# Nanobody mutations against a bacterial plasmid stabilization protein

The target is a plasmid stabilization protein from bacteria.

Target sequence: MKVRLEMTRPALKDLARLDRITRERVVAALERLTQHPETVDLKKLEGTTDIWRYRVGDWRVILRFDREKGILYVLHVKHRREAYRG

Starting nanobody, numbered sequentially like the target: QVQLVESGGGLVQAGDSLRLSCAASGRTFSKLSMAWFRQAPGKEREFVAAINWSGGFTYYADSVRGRFTISKDNAKNTVNLRMNSLKSEDTAIYYCAAIDSRILVYPEDEEEFDYWGQGTQVTVSS

Folding the sequences together gives this model.
Amino acid sequence: MKVRLEMTRPALKDLARLDRITRERVVAALERLTQHPETVDLKKLEGTTDIWRYRVGDWRVILRFDREKGILYVLHVKHRREAYRG
Amino acid sequence: QVQLVESGGGLVQAGDSLRLSCAASGRTFSKLSMAWFRQAPGKEREFVAAINWSGGFTYYADSVRGRFTISKDNAKNTVNLRMNSLKSEDTAIYYCAAIDSRILVYPEDEEEFDYWGQGTQVTVSS
């Protein structure tokens, strides 16, 4: 029932760039995802088999779901404006 | 004060599996983020894997990703490292490390960790 998260190096670098308050908010949101995935704003991206976007205020957490292992890999944490530029 | 004791090391053949455990004693086990490091003969100690306070967030060195799994068992006050498909390059002393912090942003940095075990030897013969 619980979902396991594995952080990638790019995601750790993204977290390190956030100010402390924002980083704590994103980490709390990721903990909520692991324990209550049904309560979060999580959307599977069109055109992919395994990429999801988790909205946390102005931030977007990009995830890859590995169905065989039951693991969500945290790929990036980006501001919504950064997503528009790229 | 937190005391960490590793166990489960030994001599195995390439391709085998091993399970290391790190027992923590102290009042705050459920509030520890924990990691495994290893040191091969003649080399600097290197990061292997980490798990955050809640047990839900894990991080792995590239060299072990897909082969090793870190987990926390708060009921037994242990952190475990399941090592599959062992290679001779995995031969090292494995150390358990911990810090009283909710999450690790710099898990590969030894200076992030306040508490260290004595280590357990893993030897993988080819």

All structures here are computer models, and all effects on binding are predicted from them rather than measured.

## Candidate 1: phenylalanine in place of Ile103

With this CDR3 mutation, the binder is predicted to outperform the starting design by far. Isoleucine touches only the target's Val27, while phenylalanine also reaches Leu12 and Leu15. The larger ring probably buries more of this nonpolar helical surface. This candidate becomes the baseline.

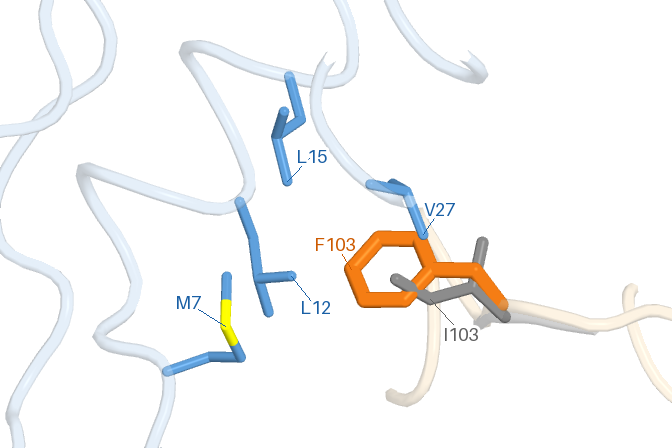
Phenylalanine (orange) in place of Ile103 (gray), with the target's Met7, Leu12, Leu15 and Val27 (blue). The close-ups each come from a single predicted structure, whose polar contacts are dashed; the text follows the consensus of the predictions, so the two can differ.

## Candidate 2: tryptophan in place of Tyr59

Computationally, this binder compares very unfavorably with the baseline. In CDR2, Tyr59 rests against the target's Met7, Thr8 and Leu12 and hydrogen-bonds to Arg9. The mutant cannot be placed reliably on the target, so extra bulk and the missing hydroxyl are only possible causes. Tyr59 stays.

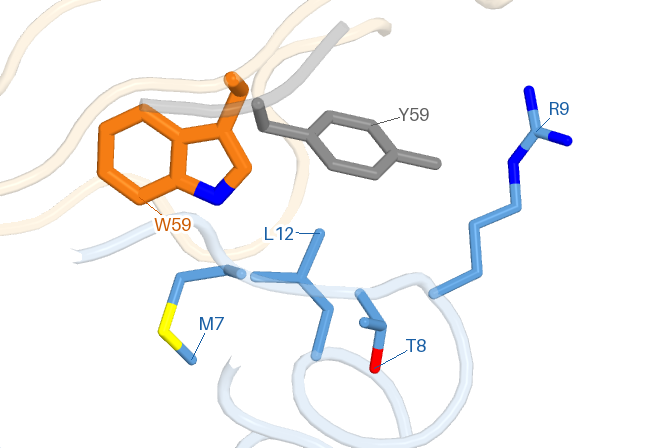
Tryptophan in place of Tyr59, with the target's Met7, Thr8, Arg9 and Leu12.

## Candidate 3: arginine in place of Gly56

The bottom line is essentially unchanged predicted binding. This CDR2 position keeps its backbone hydrogen bond to the target's Leu5, and arginine adds a salt bridge to Glu31 and contact with Gln35. The binder's Asn52 and Ser54 also gain hydrogen bonds to Glu31. However, its Arg102 loses a salt bridge to that glutamate, and Phe57 leaves the target's Thr34. Gains and losses seem to cancel, and the baseline stands.

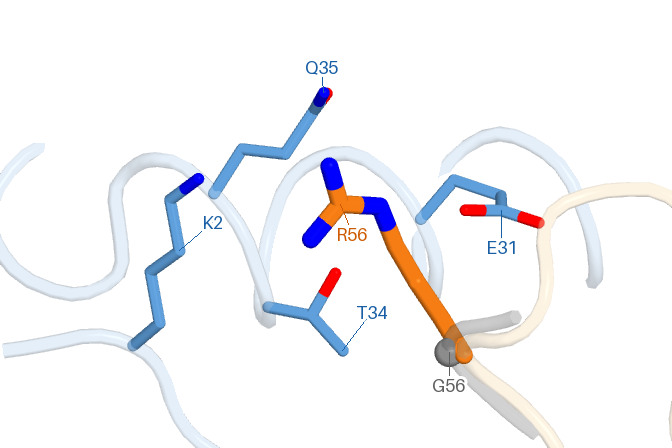
Arginine in place of Gly56, with the target's Lys2, Glu31, Thr34 and Gln35.

## Candidate 4: leucine in place of Phe103

With leucine here, the binder is predicted to underperform the baseline badly. The ring's contacts with the target's Leu12, Leu15 and Val27 give way to an uncertain binding position. Since isoleucine also trails phenylalanine, nonpolar character alone appears insufficient. Phe103 stays.

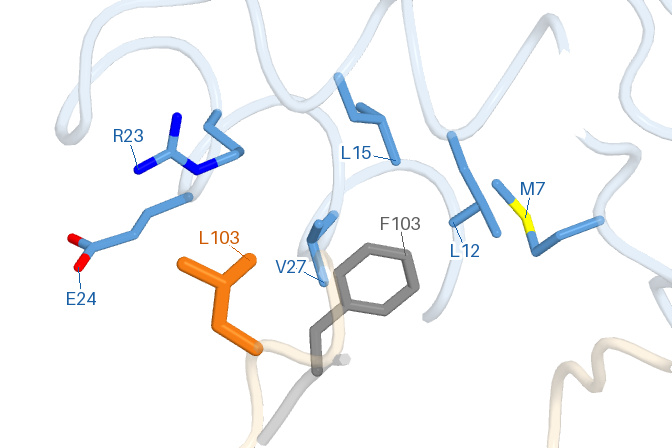
Leucine in place of Phe103, with the target's Met7, Leu12, Leu15, Arg23, Glu24 and Val27.

## Candidate 5: arginine in place of Lys31

In the models, this binder performs comparably to the baseline. Neither side chain at this CDR1 position makes lasting contact with the target, and the charge is conserved. The salt bridge from the binder's Arg102 to the target's Glu31 disappears, apparently at little cost. The mutation is not kept.

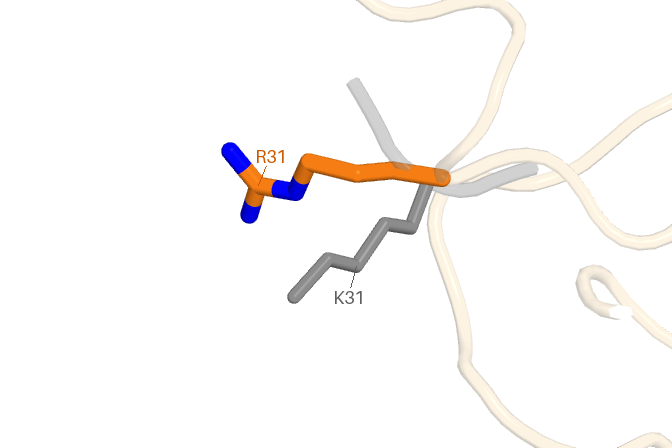
Arginine in place of Lys31, with no target residue close enough to draw.

## Candidate 6: aspartate in place of Glu108

The predicted result is much poorer binding. Glu108, in CDR3, forms a salt bridge with the target's Arg9, whereas the mutant has no dependable bound model. Aspartate keeps the charge but is one methylene shorter, so reach may matter. Glu108 stays.

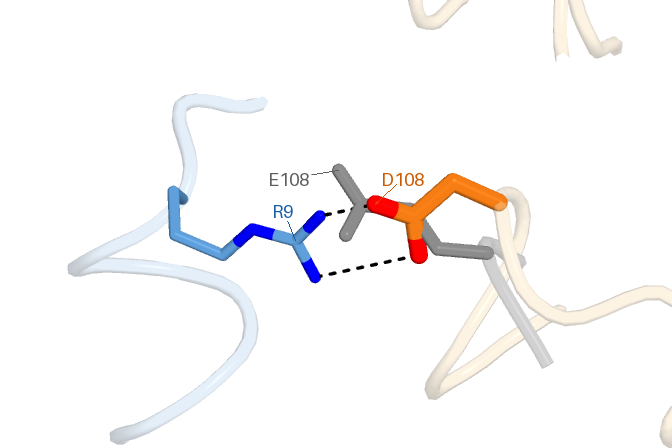
Aspartate in place of Glu108, with the target's Arg9.

## Candidate 7: tyrosine in place of Phe103

With tyrosine here, the binder is expected to underperform the baseline. The ring keeps the target's Val27 but trades Leu12 and Leu15 for Arg23 and Glu24, while the binder's Phe57 gains contact with the target's Met7. A hydroxyl is costly to bury and may draw the ring toward polar neighbors. Phe103 is retained.

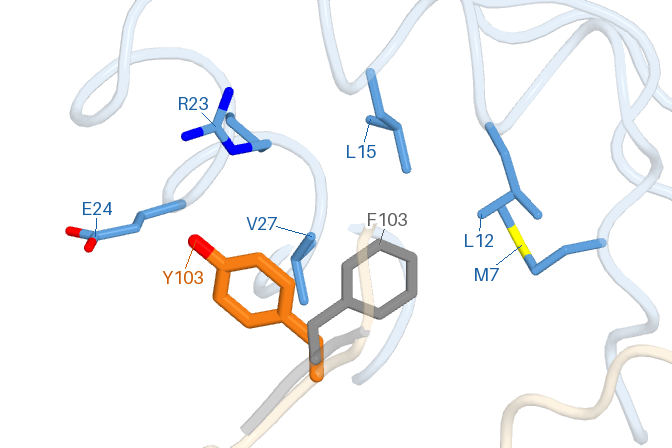
Tyrosine in place of Phe103, with the target's Met7, Leu12, Leu15, Arg23, Glu24 and Val27.

## Candidate 8: glutamate in place of Gly55, glutamine in place of Thr58, leucine in place of Phe103

Computationally, this combination falls far below the baseline, with no reliable placement. Gly55 has no regular target contact, but Thr58 pairs its backbone with the target's Leu5 and Met7. Leucine at 103 is already very unfavorable alone, so the two CDR2 mutations cannot be judged. None is kept.

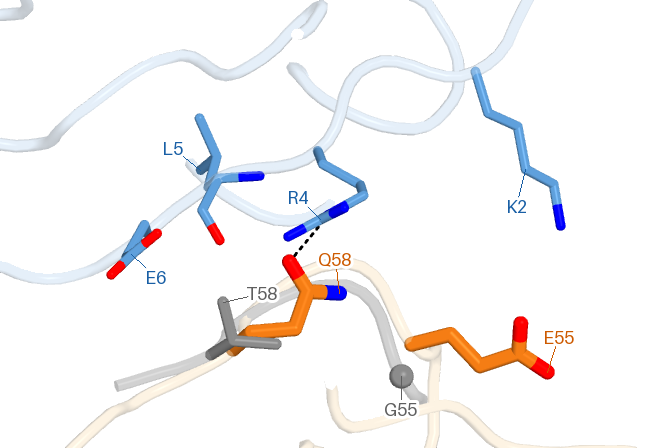
Glutamine in place of Thr58 and glutamate in place of Gly55, with the target's Lys2, Arg4, Leu5 and Glu6.

## Candidate 9: tryptophan in place of Phe57

On balance, predicted binding is unaffected. Both rings at this CDR2 position lie against the target's Leu5, Val27 and Leu30, but tryptophan exchanges Glu31 and Thr34 for Met7. The binder's Ser54 gains a hydrogen bond to Glu31 as Arg102 loses its salt bridge there. The site seems to tolerate extra bulk without rewarding it, and the baseline stands.

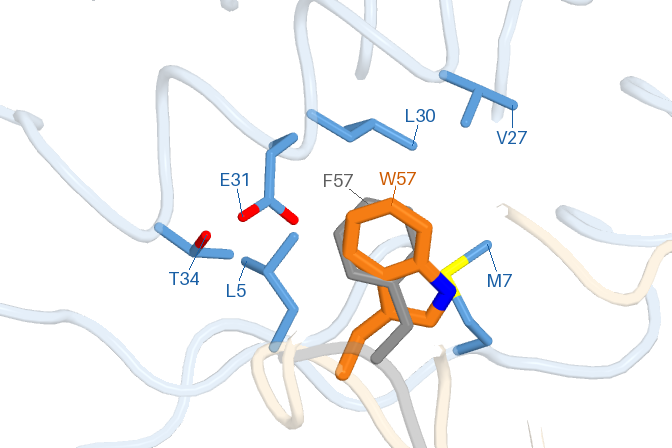
Tryptophan in place of Phe57, with the target's Leu5, Met7, Val27, Leu30, Glu31 and Thr34.

## Candidate 10: tryptophan in place of Gly55, leucine in place of Phe57, tryptophan in place of Phe103

With these mutations, the binder is predicted to trail the baseline by far. Both phenylalanines that flank the target's Val27 change, and a previously noncontacting glycine becomes bulky. No trustworthy bound model emerges, and no single mutation can be blamed. All are dropped.

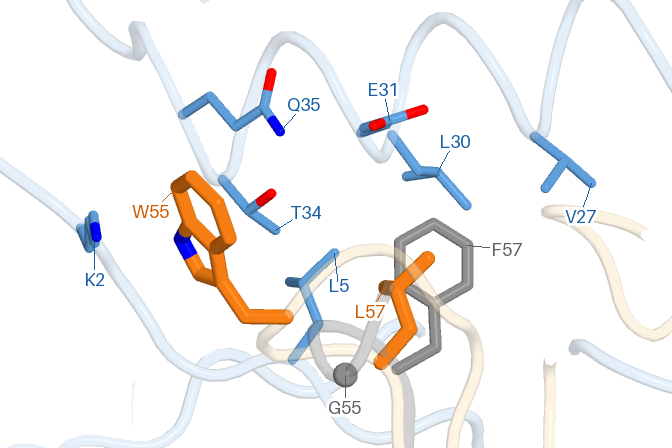
Leucine in place of Phe57 and tryptophan in place of Gly55, with the target's Lys2, Leu5, Val27, Leu30, Glu31, Thr34 and Gln35.

## Candidate 11: glycine in place of Trp53, glycine in place of Val105, aspartate in place of Tyr106

In the calculations, this binder compares very unfavorably with the baseline. Trp53 only grazes the target's Glu31, while Val105 and Tyr106 cover Ala16, with Val105 also touching Arg23. The mutant's position is uncertain. Lost nonpolar surface and looser loops could both contribute, and the baseline stands.

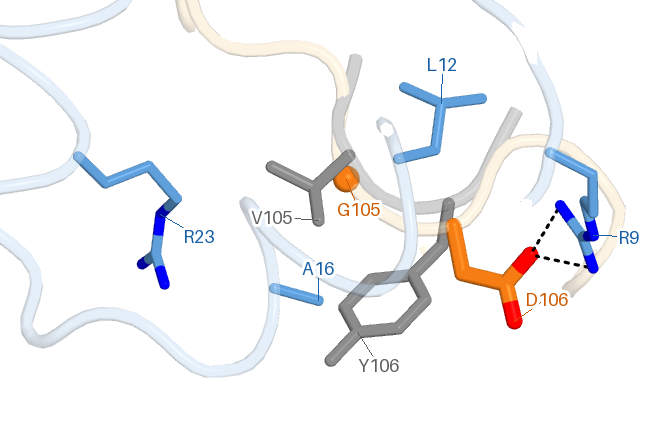
Glycine in place of Val105 and aspartate in place of Tyr106, with the target's Arg9, Leu12, Ala16 and Arg23.

## Candidate 12: tyrosine in place of Phe57

The prediction is much poorer binding. Tyrosine trades the target's Glu31 and Thr34 for Met7, and the binder's Tyr59 loses contact with the target's Thr8. Tryptophan makes the same trade without penalty, so the contacts do not readily explain the drop. A poorly accommodated hydroxyl is one possibility. Phe57 stays.

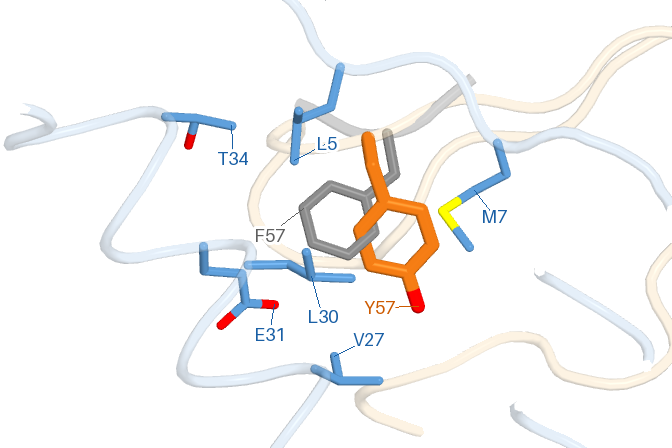
Tyrosine in place of Phe57, with the target's Leu5, Met7, Val27, Leu30, Glu31 and Thr34.

## Candidate 13: arginine in place of Gly56, isoleucine in place of Phe57, tyrosine in place of Phe113

With these mutations, the binder is predicted to outperform the baseline. Arg56 forms a salt bridge with the target's Glu31 and touches Thr34, though it approaches the like-charged Lys2. Ile57 keeps the target's Leu5, Leu30 and Thr34 but releases Val27 and Glu31. Position 113, in CDR3, makes no lasting target contact either way.

Elsewhere, the binder's Tyr106 gains a hydrogen bond and packing with the target's Arg23, Phe103 shifts from Leu12 and Leu15 to Ala28, and Tyr59 leaves Thr8. Arg56 alone is neutral, and the other mutations are not tested singly, so credit belongs to the set. It becomes the baseline.

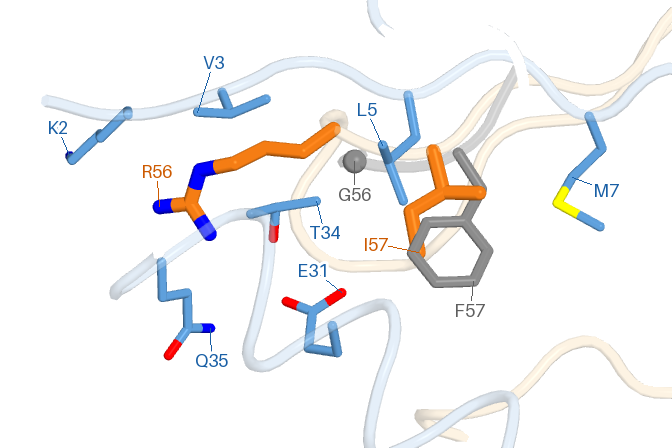
Isoleucine in place of Phe57 and arginine in place of Gly56, with the target's Lys2, Val3, Leu5, Met7, Glu31, Thr34 and Gln35.

## Candidate 14: alanine in place of Ile57

Computationally, this binder compares unfavorably with the new baseline. Isoleucine meets the target's Leu5, Leu30 and Thr34, whereas alanine only brushes Leu5, probably leaving the site underfilled. The binder's Tyr59 gains the target's Thr8 and Arg9, Phe103 trades Ala28 for Met7, and Tyr106 loses Arg23. Ile57 stays.

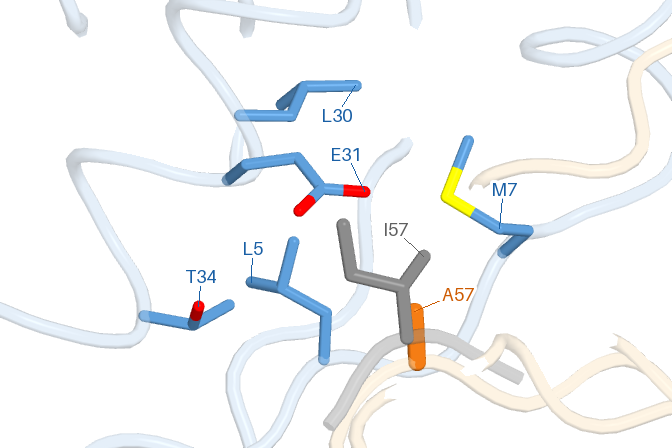
Alanine in place of Ile57, with the target's Leu5, Met7, Leu30, Glu31 and Thr34.

## Candidate 15: proline in place of Ile57, phenylalanine in place of Leu104, isoleucine in place of Val105

The bottom line is far poorer predicted binding, with no reliable placement. In the baseline, Ile57 sits against the target's Leu5, Leu30 and Thr34, Val105 touches Arg23, and Leu104 has no regular contact. Proline could distort the neighboring backbone pairing, but its effect cannot be separated from the others. None is kept.

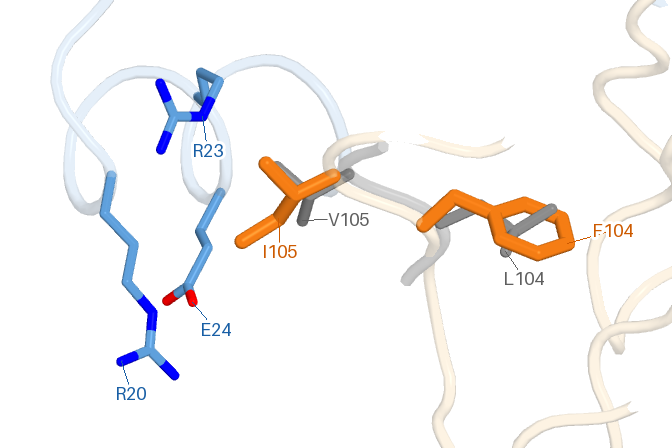
Isoleucine in place of Val105 and phenylalanine in place of Leu104, laid onto the earlier design's pose, with the target's Arg20, Arg23 and Glu24.

## Candidate 16: glycine in place of Ile99

With glycine here, the binder is predicted to outperform the baseline by far. Neither residue at this CDR3 position makes lasting target contact. Elsewhere, the binder's Ile57 gains the target's Met7 and Tyr59 gains Thr8 and Arg9, while Phe103 loses Ala28 and Tyr106 loses Arg23. Glycine may let the loop settle differently, although these shifts do not clearly explain so large a gain. The mutation is kept.

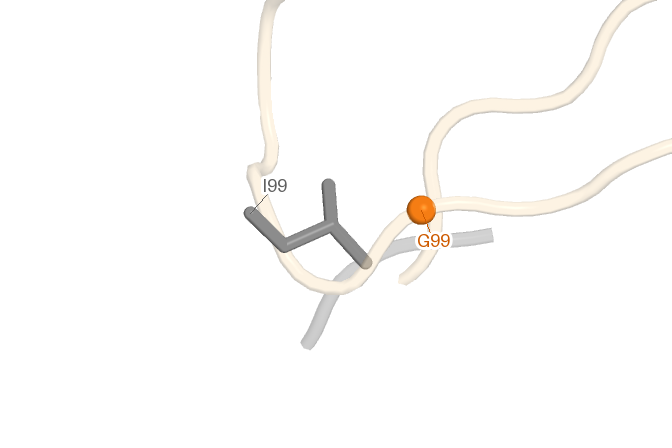
Glycine in place of Ile99, with no target residue close enough to draw.

## The final design

Candidate 16 is the best overall, carrying Arg56, Ile57, Gly99, Phe103 and Tyr113. Its interface is modelled with confidence, and its predicted binding is far better than the starting design's.

Final sequence: QVQLVESGGGLVQAGDSLRLSCAASGRTFSKLSMAWFRQAPGKEREFVAAINWSGRITYYADSVRGRFTISKDNAKNTVNLRMNSLKSEDTAIYYCAAGDSRFLVYPEDEEEYDYWGQGTQVTVSS

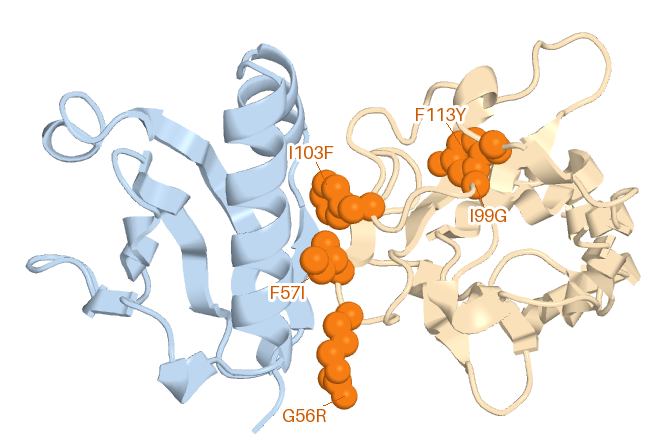
The final complex, with the target pale blue, the binder pale orange and side chains that differ from the start as orange spheres.

## What the predictions favor

The predictions favor a CDR2 backbone that pairs with the target's strand, through binder positions 56 and 58 at Leu5 and Met7. Between them, position 57 needs a substantial nonpolar side chain against the target's Leu5, Met7, Leu30 and Thr34. Isoleucine serves in the final design, and phenylalanine and tryptophan are comparable earlier. The binder's Tyr59 covers the target's Met7, Thr8, Arg9 and Leu12.

In CDR3, phenylalanine is the preferred residue tested at 103, finally contacting the target's Met7, Leu15 and Val27. The binder's Val105, Tyr106 and Pro107 extend this cover over Ala16 and Leu12. Glycine is favored over isoleucine at 99, apparently indirectly.

Polar contacts surround this core. The binder's Glu108 and Asp62 pair with the target's Arg9, its Arg65 pairs with Glu6, and its Asn52 and Trp53 hydrogen-bond to Glu31.

The predictions disfavor tyrosine at 57 or 103, alanine at 57, leucine at 103, tryptophan at 59 and aspartate at 108. Against this target, even a conservative mutation can carry a large predicted cost.